# A nanobody against the plasmid maintenance system killer

The target was the plasmid maintenance system killer from Gemmatimonadaceae: MELHSFRHKALERFYRRGSDRGLPAHSADKLRNQLAFLESMSDPRELKTPVLRWKAHQLSGERAGTWALSVTANWRLTFTVDDRGRDIRVHQGHE

The starting nanobody, numbered sequentially along its chain, was: QVQLVESGGGLVQPGGSLRLSCAASGFTVSVGNTAWFRQAPGKEREGVSWLNGADGTTTYVDSVKDRFTISRHNANNTVYLQMNMLKPEDTAIYYCAARGGFKPKTSPSDYDYWGQGTQVTVSS

Predicted complex (target, then binder):
């Protein structure tokens, strides 16, 4: 799938240029693996494969349909998928 | 702003060696994907070698396999192409390239950042 846009500037710099400035300490390897998986996957439900252990789930309530992946104990990668299932919008990492 | 600057090209006899350098700024070669491409006169730009910055995996087009080695020096943010056993067919402008994203890609159209190129000429 295509990572179309980023609402989180540090994640955008990391994706586009490899800079880990502004990311949680020791998170760069895990975030790289997660973003590479998002690029390669055809369906976000692939993230629920137990071997990944990213605790992938969809949020409820106001953010219904948003996906969340665990990065650290206090930091998550969140994103949405467009109606065609082709484009990913990375929203934020937060606790 | 990403900047890639190639150096190390020149004229060399068949069987000779050259080492190309690509100094990067604004792009982290130890994380992102980098590659060498080349373009001979009258031909399309073609891939030569690819380096995954994160795991260090390298790949090569068959025509240069076992003769060329892509490598990097993370502390100076530089990518190298060691070219051995050079042949006249290796004559081309060599380009360093880098792409955003982490999925490996091989096509020139998948690469976002380009150097100016350095000429390599292999001739008697």
């Amino acid at each position: 799938m295509e990572l179309h846009s980023f609402r989180h500037k540090a994640l955008e710099r990391f994706y586009r240029r490899g800079s880990d400035r502004g990311l949680p300490a020791h998170s760069a390897d895990k975030l790289r693996n997660q973003l590479a998986f998002l690029e390669s996957m055809s369906d976000p439900r692939e993230l629920k494969t137990p071997v990944l252990r990213w605790k992938a789930h969809q949020l409820s309530g106001e953010r219904a349909g948003t996906w969340a992946l665990s990065v650290t104990a206090n930091w998550r990668l969140t994103f949405t998928v467009d109606d065609r299932g082709r484009d990913i919008r990375v929203h934020q990492g937060h606790e | 702003q990403v900047q890639l600057v190639e150096s190390g090209g020149g004229l060399v006899q068949p069987g000779g060696s050259l080492r190309l350098s690509c100094a990067a700024s604004g792009f982290t070669v130890s994380v992102g994907n980098t590659a060498w491409f080349r373009q001979a006169p009258g031909k399309e730009r073609e891939g030569v070698s690819w380096l995954n910055g994160a795991d260090g995996t390298t790949t090569y087009v068959d025509s240069v396999k076992d003769r060329f080695t892509i490598s990097r020096h993370n502390a100076n943010n530089t990518v190298y192409l060691q070219m051995n056993m050079l042949k006249p067919e290796d004559t081309a402008i060599y380009y360093c390239a880098a792409r955003g994203g982490f999925k490996p890609k091989t096509s020139p159209s998948d690469y976002d950042y380009w150097g100016q190129g350095t000429q390599v000429t292999v001739s008697s």

None of these binders was made or tested; structures and outcomes alike were computed.

## CDR3 and the target's helices

Trial 1 made F102->W/K103->Y in the binder's CDR3 loop. F102 had nestled among target F14, Y15, R32, L35 and A36. The backbones of both old residues had hydrogen-bonded to target E39, which K103 also leaned against. The pair was flagged as probably binding far more loosely than the parent, the best design so far, and was dropped. No reliable binding arrangement emerged. Tryptophan may have been too bulky for the site, but the two mutations could not be judged separately.

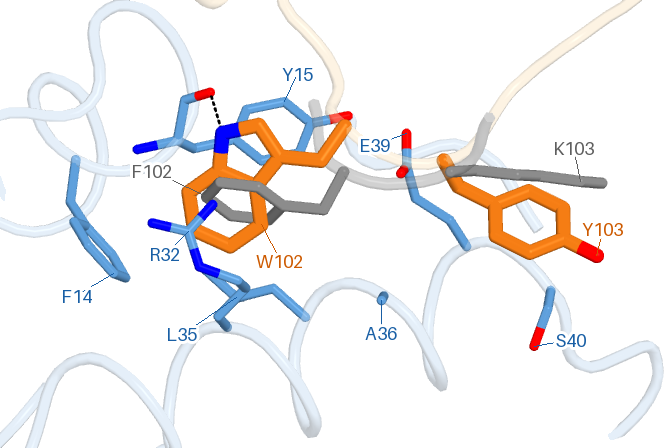
F102->W/K103->Y, with old side chains in gray, new ones in orange, and target residues including F14, Y15, R32 and E39 in blue. In every panel, a dashed line is a polar contact in that particular model; the discussion ignores those that don't recur across predictions.

Trial 2 tried G101->Y/F102->I, changing the same phenylalanine and a glycine whose backbone had hydrogen-bonded to that of target Y15. Affinity was estimated to be far lower than the parent's, and the parent stayed. The variant could not be placed with confidence. A tyrosine could crowd the close backbone approach, and branched isoleucine lacks a flat ring, so either might have been responsible.

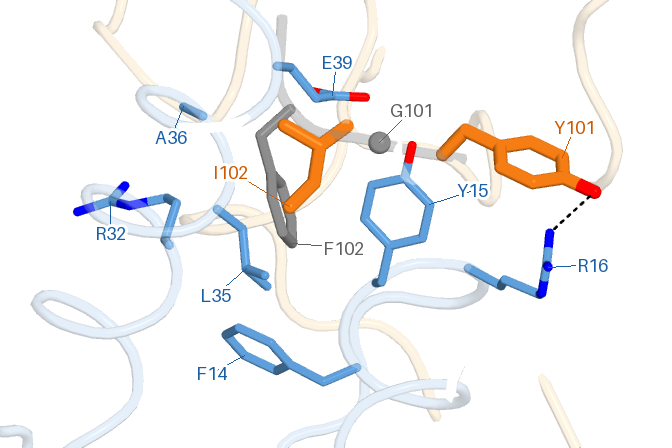
G101->Y/F102->I beside target F14, Y15, R32 and L35.

## The loops around target Y15 to G18

Trial 3 made F27->L in CDR1, where the phenylalanine had rested on target R17. With this mutation, the complex was predicted to be much less stable, and F27 was retained. No dependable pose was found. An aromatic face can lie along arginine's flat, charged end, an interaction that leucine presumably could not replace.

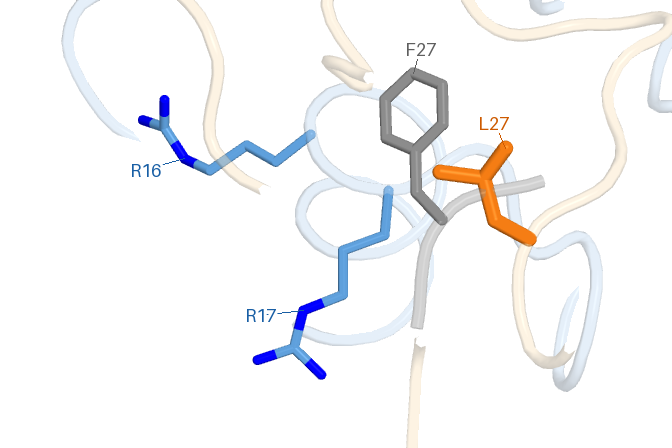
F27->L beside target R16 and R17.

Trial 4 introduced G100->A/F102->L in CDR3. G100 had only grazed target Y15 and R16, while F102 had sat against the helices. Binding was judged probably far looser than the parent's, and the pair was discarded. The modelled position was too uncertain to read contacts from. Alanine may have restricted the loop's shape, or leucine may have filled the ring's place poorly.

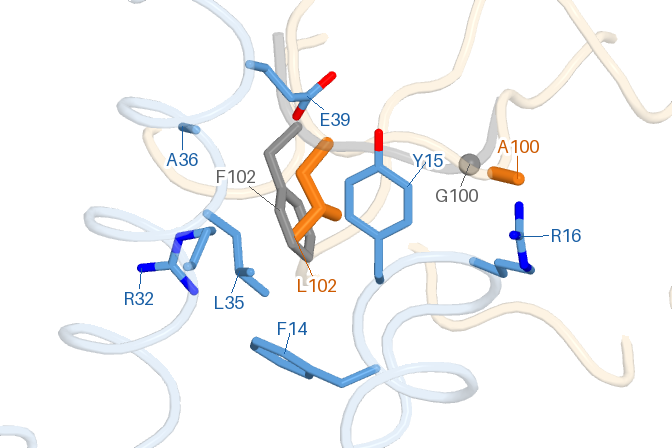
G100->A/F102->L laid onto the parent's pose, near target Y15, R16, R32 and L35.

Trial 5 combined F102->L/Y113->M, both in CDR3. Along with the ring on the helices, this replaced a tyrosine that had brushed target R16 and R17. Estimated affinity fell far below the parent's, so neither mutation was kept. Again there was no trustworthy pose. Leucine at 102 was common to this trial and the previous one, which made it a suspect, although it was never tried alone.

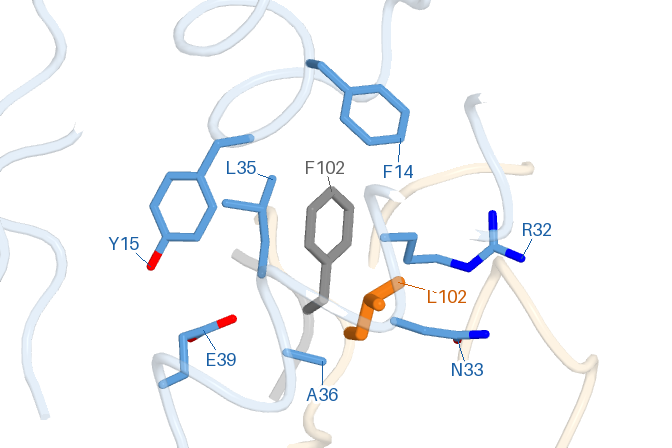
F102->L laid onto the parent's pose, among target F14, Y15, R32 and A36.

Trial 6 made F27->K, exchanging the CDR1 ring that lay on target R17 for a flexible, charged chain. The complex was expected to be much less stable, and the parent stood. The prediction settled on no clear arrangement. Lysine might have been repelled by the arginine, but neutral leucine had also fared badly, so loss of the ring was the simpler explanation for both.

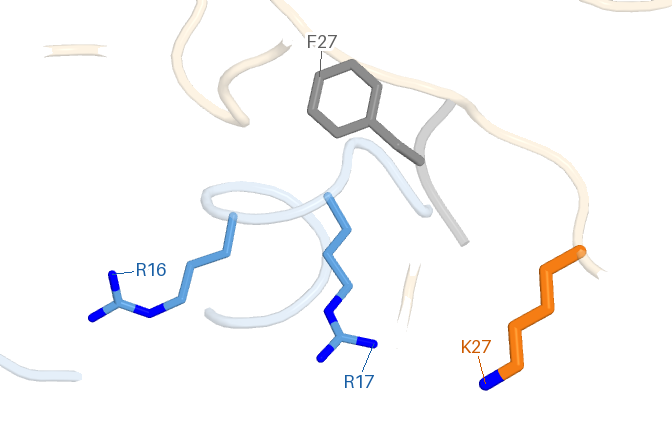
F27->K laid onto the parent's pose, next to target R16 and R17.

Trial 7 tested Y113->W, at the CDR3 position that had lightly touched target R16 and R17. It was flagged as probably looser than the parent and set aside. The tryptophan actually packed against R16 more substantially than tyrosine had, so the contacts did not explain the loss. Extra contact was no guarantee of a better design.

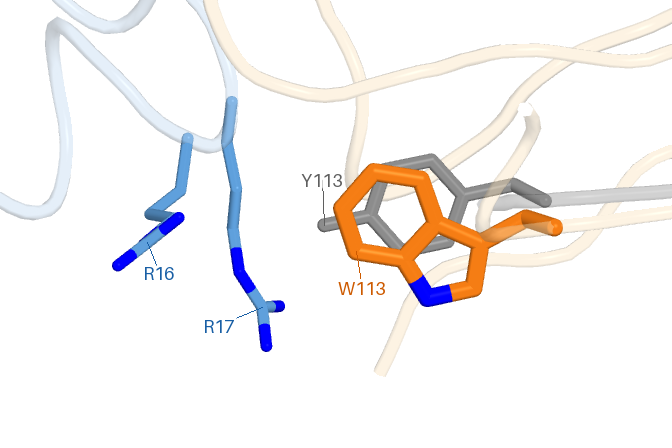
Y113->W beside target R16 and R17.

Trial 8 made G26->W/T28->N in CDR1. G26 had scarcely reached target R17; T28 had formed a backbone-to-backbone hydrogen bond with R17 and rested on target G18. The variant's affinity was estimated to be higher, and it became the parent. W26 now hydrogen-bonded to R17 through its own backbone. N28 kept the threonine's contacts and added a hydrogen bond to the backbone of G18. Glycine leaves its backbone accessible, which plausibly suited asparagine's amide, but the gain could not be assigned to either mutation alone.

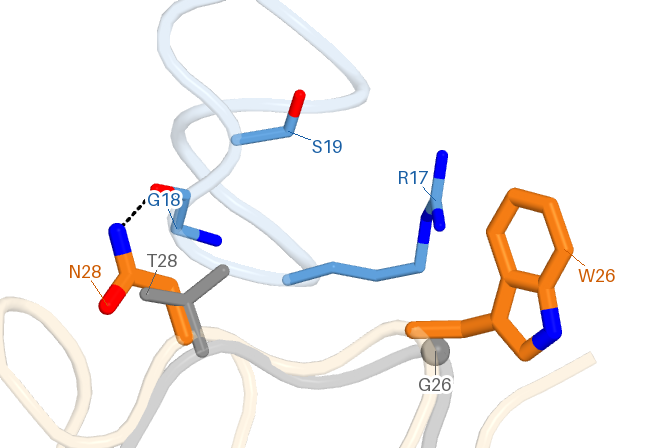
G26->W/T28->N alongside target R17, G18 and S19.

Trial 9 applied G101->Q/Y113->L to CDR3. In the new parent, G101 had kept its backbone bond with target Y15, and Y113 had hydrogen-bonded to the backbone of target R16. With both changes, the complex was predicted to be far less stable, and they were dropped. No credible pose remained. Leucine had no hydroxyl to offer, and glutamine may have crowded the loop, as suspected for tyrosine at 101. Neither effect was isolated.

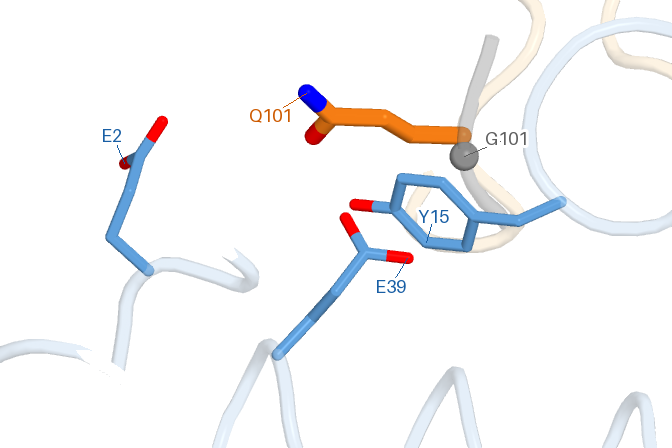
G101->Q laid onto the parent's pose, with target E2, Y15 and E39.

## From target G18 to R32

Trial 10 made V31->Y/G53->P. V31 in CDR1 had touched target F14 and G18, whereas G53 in CDR2 had no consistent partner. The pair came out as probably tighter than the parent and was carried forward. Y31 preserved the valine's contacts and extended to target D20, A28 and R32, while P53 just skimmed R32. The longer aromatic side chain seemed to bridge the target's loop and helix. Proline may have stiffened CDR2, though this trial could not separate their contributions.

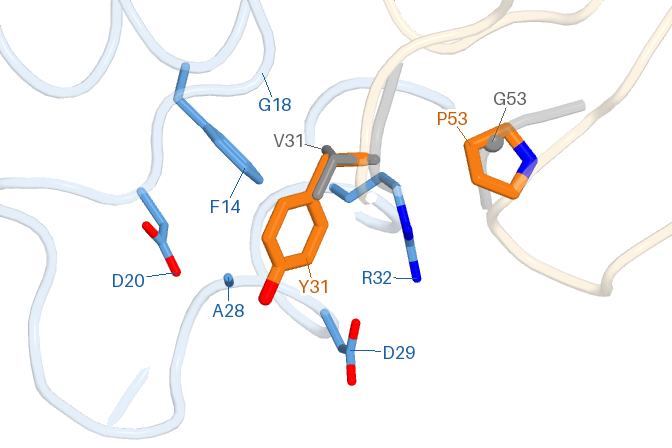
V31->Y/G53->P with target F14, G18, D20, A28 and R32.

Trial 11 tried Y31->V/K105->R. Y31 had spanned the surface from target G18 to R32, and K105 in CDR3 had made no lasting contact. Affinity was estimated to be lower than the parent's, and the variant was rejected. Valine reached only target F14 and G18, and R105 found no steady partner either. The smaller footprint at 31 was the likelier cause.

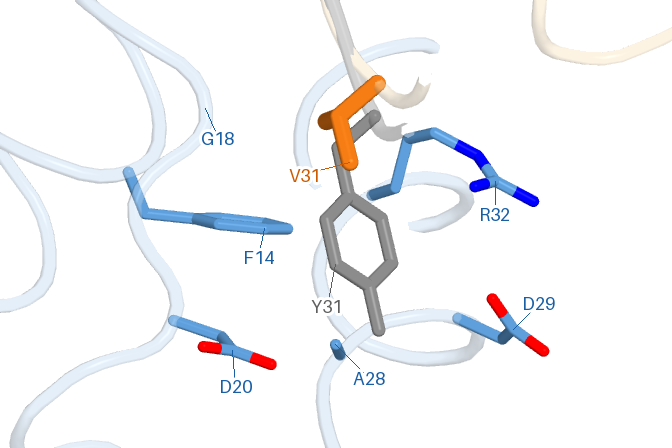
Y31->V near target F14, G18, D20, A28 and R32.

Trial 12 made N28->S in CDR1, where asparagine had bonded to the backbones of target R17 and G18. With serine, the complex was expected to be about as stable as before, and N28 stayed. Serine kept the backbone bond with R17 and the packing on G18 but lost the hydrogen bond to G18. That bond therefore appeared to be worth little, a reason for caution in crediting it with the gain in trial 8.

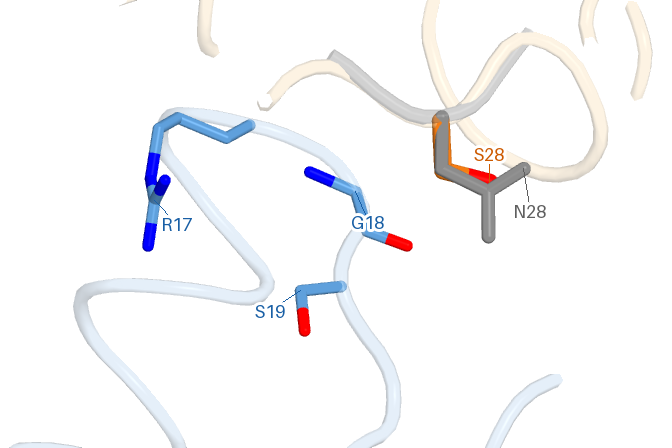
N28->S alongside target R17, G18 and S19.

## Along the helix from target A28 to E39

Trial 13 tested K103->R in CDR3. The lysine had lain against target E39 and S40, with its backbone hydrogen-bonded to E39. Predicted binding was essentially indistinguishable from the parent's, so K103 remained. Arginine reproduced the same contacts, as seemed reasonable for another long, positive side chain at a position that bonded through its backbone.

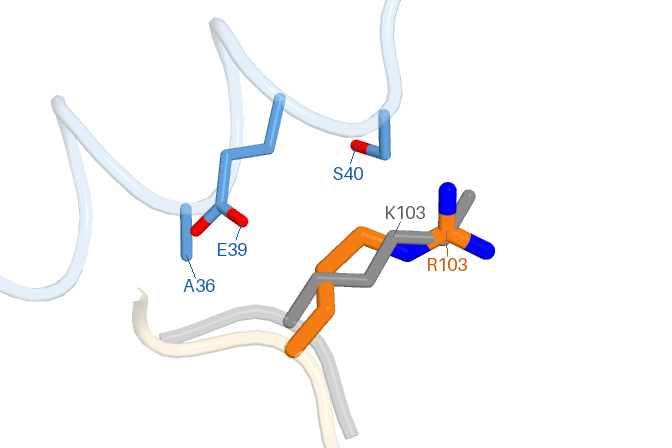
K103->R beside target A36, E39 and S40.

Trial 14 combined N28->H/F102->Y. N28 had held CDR1 against target R17 and G18, and F102 had seated CDR3 among target F14, Y15, R32, L35 and A36. Affinity was estimated to be far lower, and the parent was kept. The binder shifted position, leaving neither new residue in steady contact. Also lost were binder Y31's packing on target D20, binder R99's salt bridge with target E39, and binder Y113's bond to target R16. From this trial alone, either mutation could have displaced it.

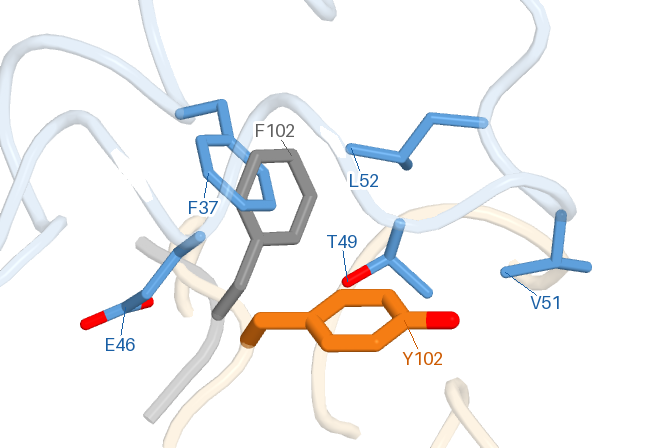
F102->Y with the parent laid onto the variant's pose, near target F37, E46, T49, V51 and L52.

Trial 15 made S30->G/F102->R. S30 in CDR1 had made glancing contact with target R32, one of the residues surrounding F102. With these mutations, the modelled complex was much less stable, and neither was adopted. No convincing placement was found. Putting a positive charge in a largely nonpolar site beside R32 was probably costly, although glycine might also have loosened CDR1.

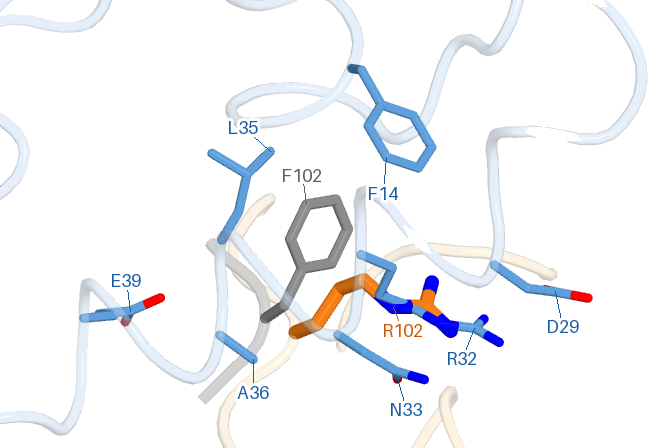
F102->R laid onto the parent's pose, among target F14, R32, L35 and A36.

Trial 16 tried K103->H, at the CDR3 position next to target E39 and S40. It was flagged as probably binding about as well as the parent, which stayed in place. Histidine kept both the packing and the backbone bond to E39. Because histidine is mostly uncharged at neutral pH, a positive charge seemed unnecessary here, despite the neighbouring glutamate.

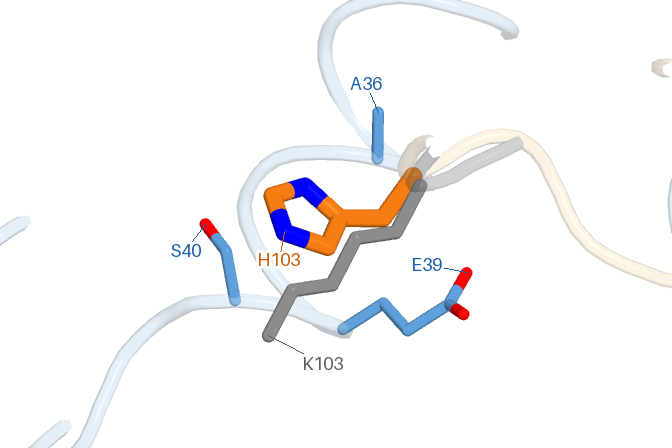
K103->H beside target A36, E39 and S40.

Trial 17 made Y31->V alone, replacing the CDR1 tyrosine that had covered target F14, G18, D20, A28 and R32. Estimated affinity was lower than the parent's, and Y31 was retained. The contacts shrank to F14 and G18, as in trial 11. With binder P53 and K105 unchanged, this isolated a benefit of the tyrosine, most likely from its longer reach.

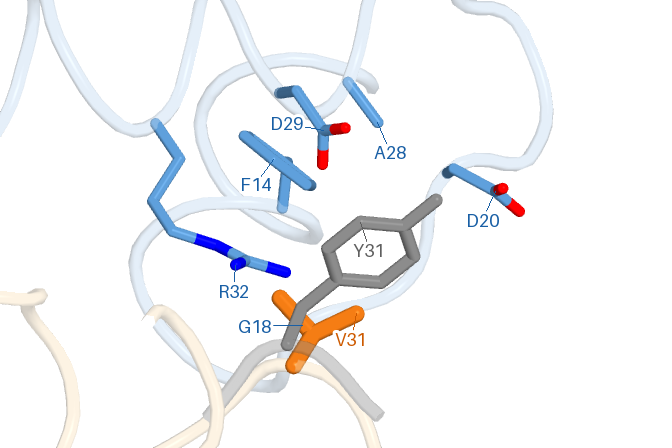
Y31->V with target F14, G18, D20, A28 and R32.

Trial 18 made F102->Y alone, adding a hydroxyl to the CDR3 ring that had sat among target F14, Y15, R32, L35 and A36. The complex was predicted to be more stable, and the variant became the parent. Y102 traded packing on F14 for packing on target E39 and kept the other contacts, including its backbone bond. Binder Y31 left target D20 to touch and hydrogen-bond with target D29. Binder R99's salt bridge and Y113's hydrogen bond disappeared, apparently outweighed by a better fit of Y31 and Y102. Trial 14 had differed only by N28->H, which implicated that histidine, at least in combination with Y102.

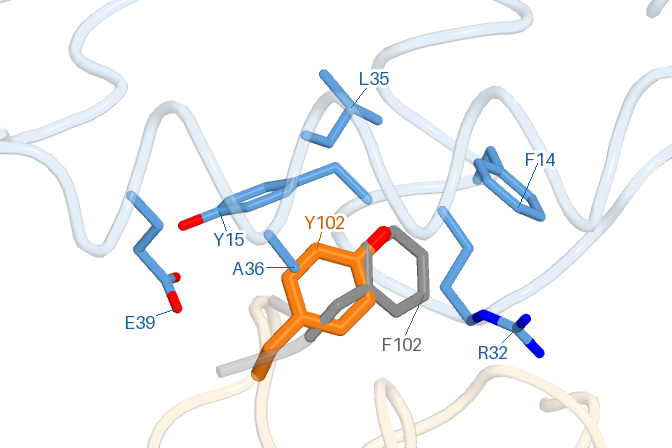
F102->Y among target F14, Y15, R32, L35, A36 and E39.

## The whole interface

The best design carried G26->W/T28->N/V31->Y/G53->P/F102->Y and was predicted to bind far better than the starting nanobody.

Its sequence was: QVQLVESGGGLVQPGGSLRLSCAASWFNVSYGNTAWFRQAPGKEREGVSWLNPADGTTTYVDSVKDRFTISRHNANNTVYLQMNMLKPEDTAIYYCAARGGYKPKTSPSDYDYWGQGTQVTVSS

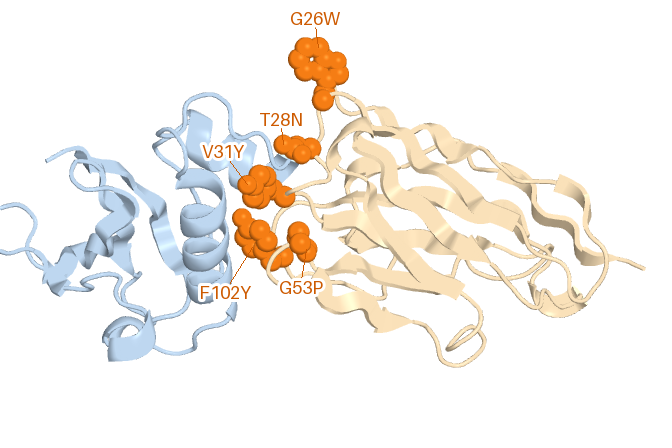
The whole final complex, with the target in pale blue, the binder in pale orange, and side chains that differ from the start as orange spheres.

The predictions favored an interface carried by aromatic side chains at binder positions 27, 31 and 102. Phenylalanine suited position 27, against target R17. Tyrosine at 31 reached from target F14 and G18 across to A28, D29 and R32. Position 102 did best with a six-membered ring against target Y15 and the helix bearing R32 to E39, and tyrosine was preferred to phenylalanine.

Around these rings, the predictions favored keeping the backbone hydrogen bonds from binder positions 26 and 28 to target R17, from G101 to target Y15, and from 103 to target E39. Some of these positions allowed a choice: asparagine or serine served at 28, and lysine, arginine or histidine at 103. Binder W26 and P53 arrived in favorable pairs, but their individual value remained unknown.

The predictions argued against leucine or lysine at binder position 27, valine at 31, tryptophan at 113, and histidine at 28 alongside Y102. Every variant that replaced G100 or G101, or put tryptophan, isoleucine, leucine or arginine at 102, also fared far worse. Each of those carried a second mutation, so they gave grounds for caution without establishing the cost of any single change.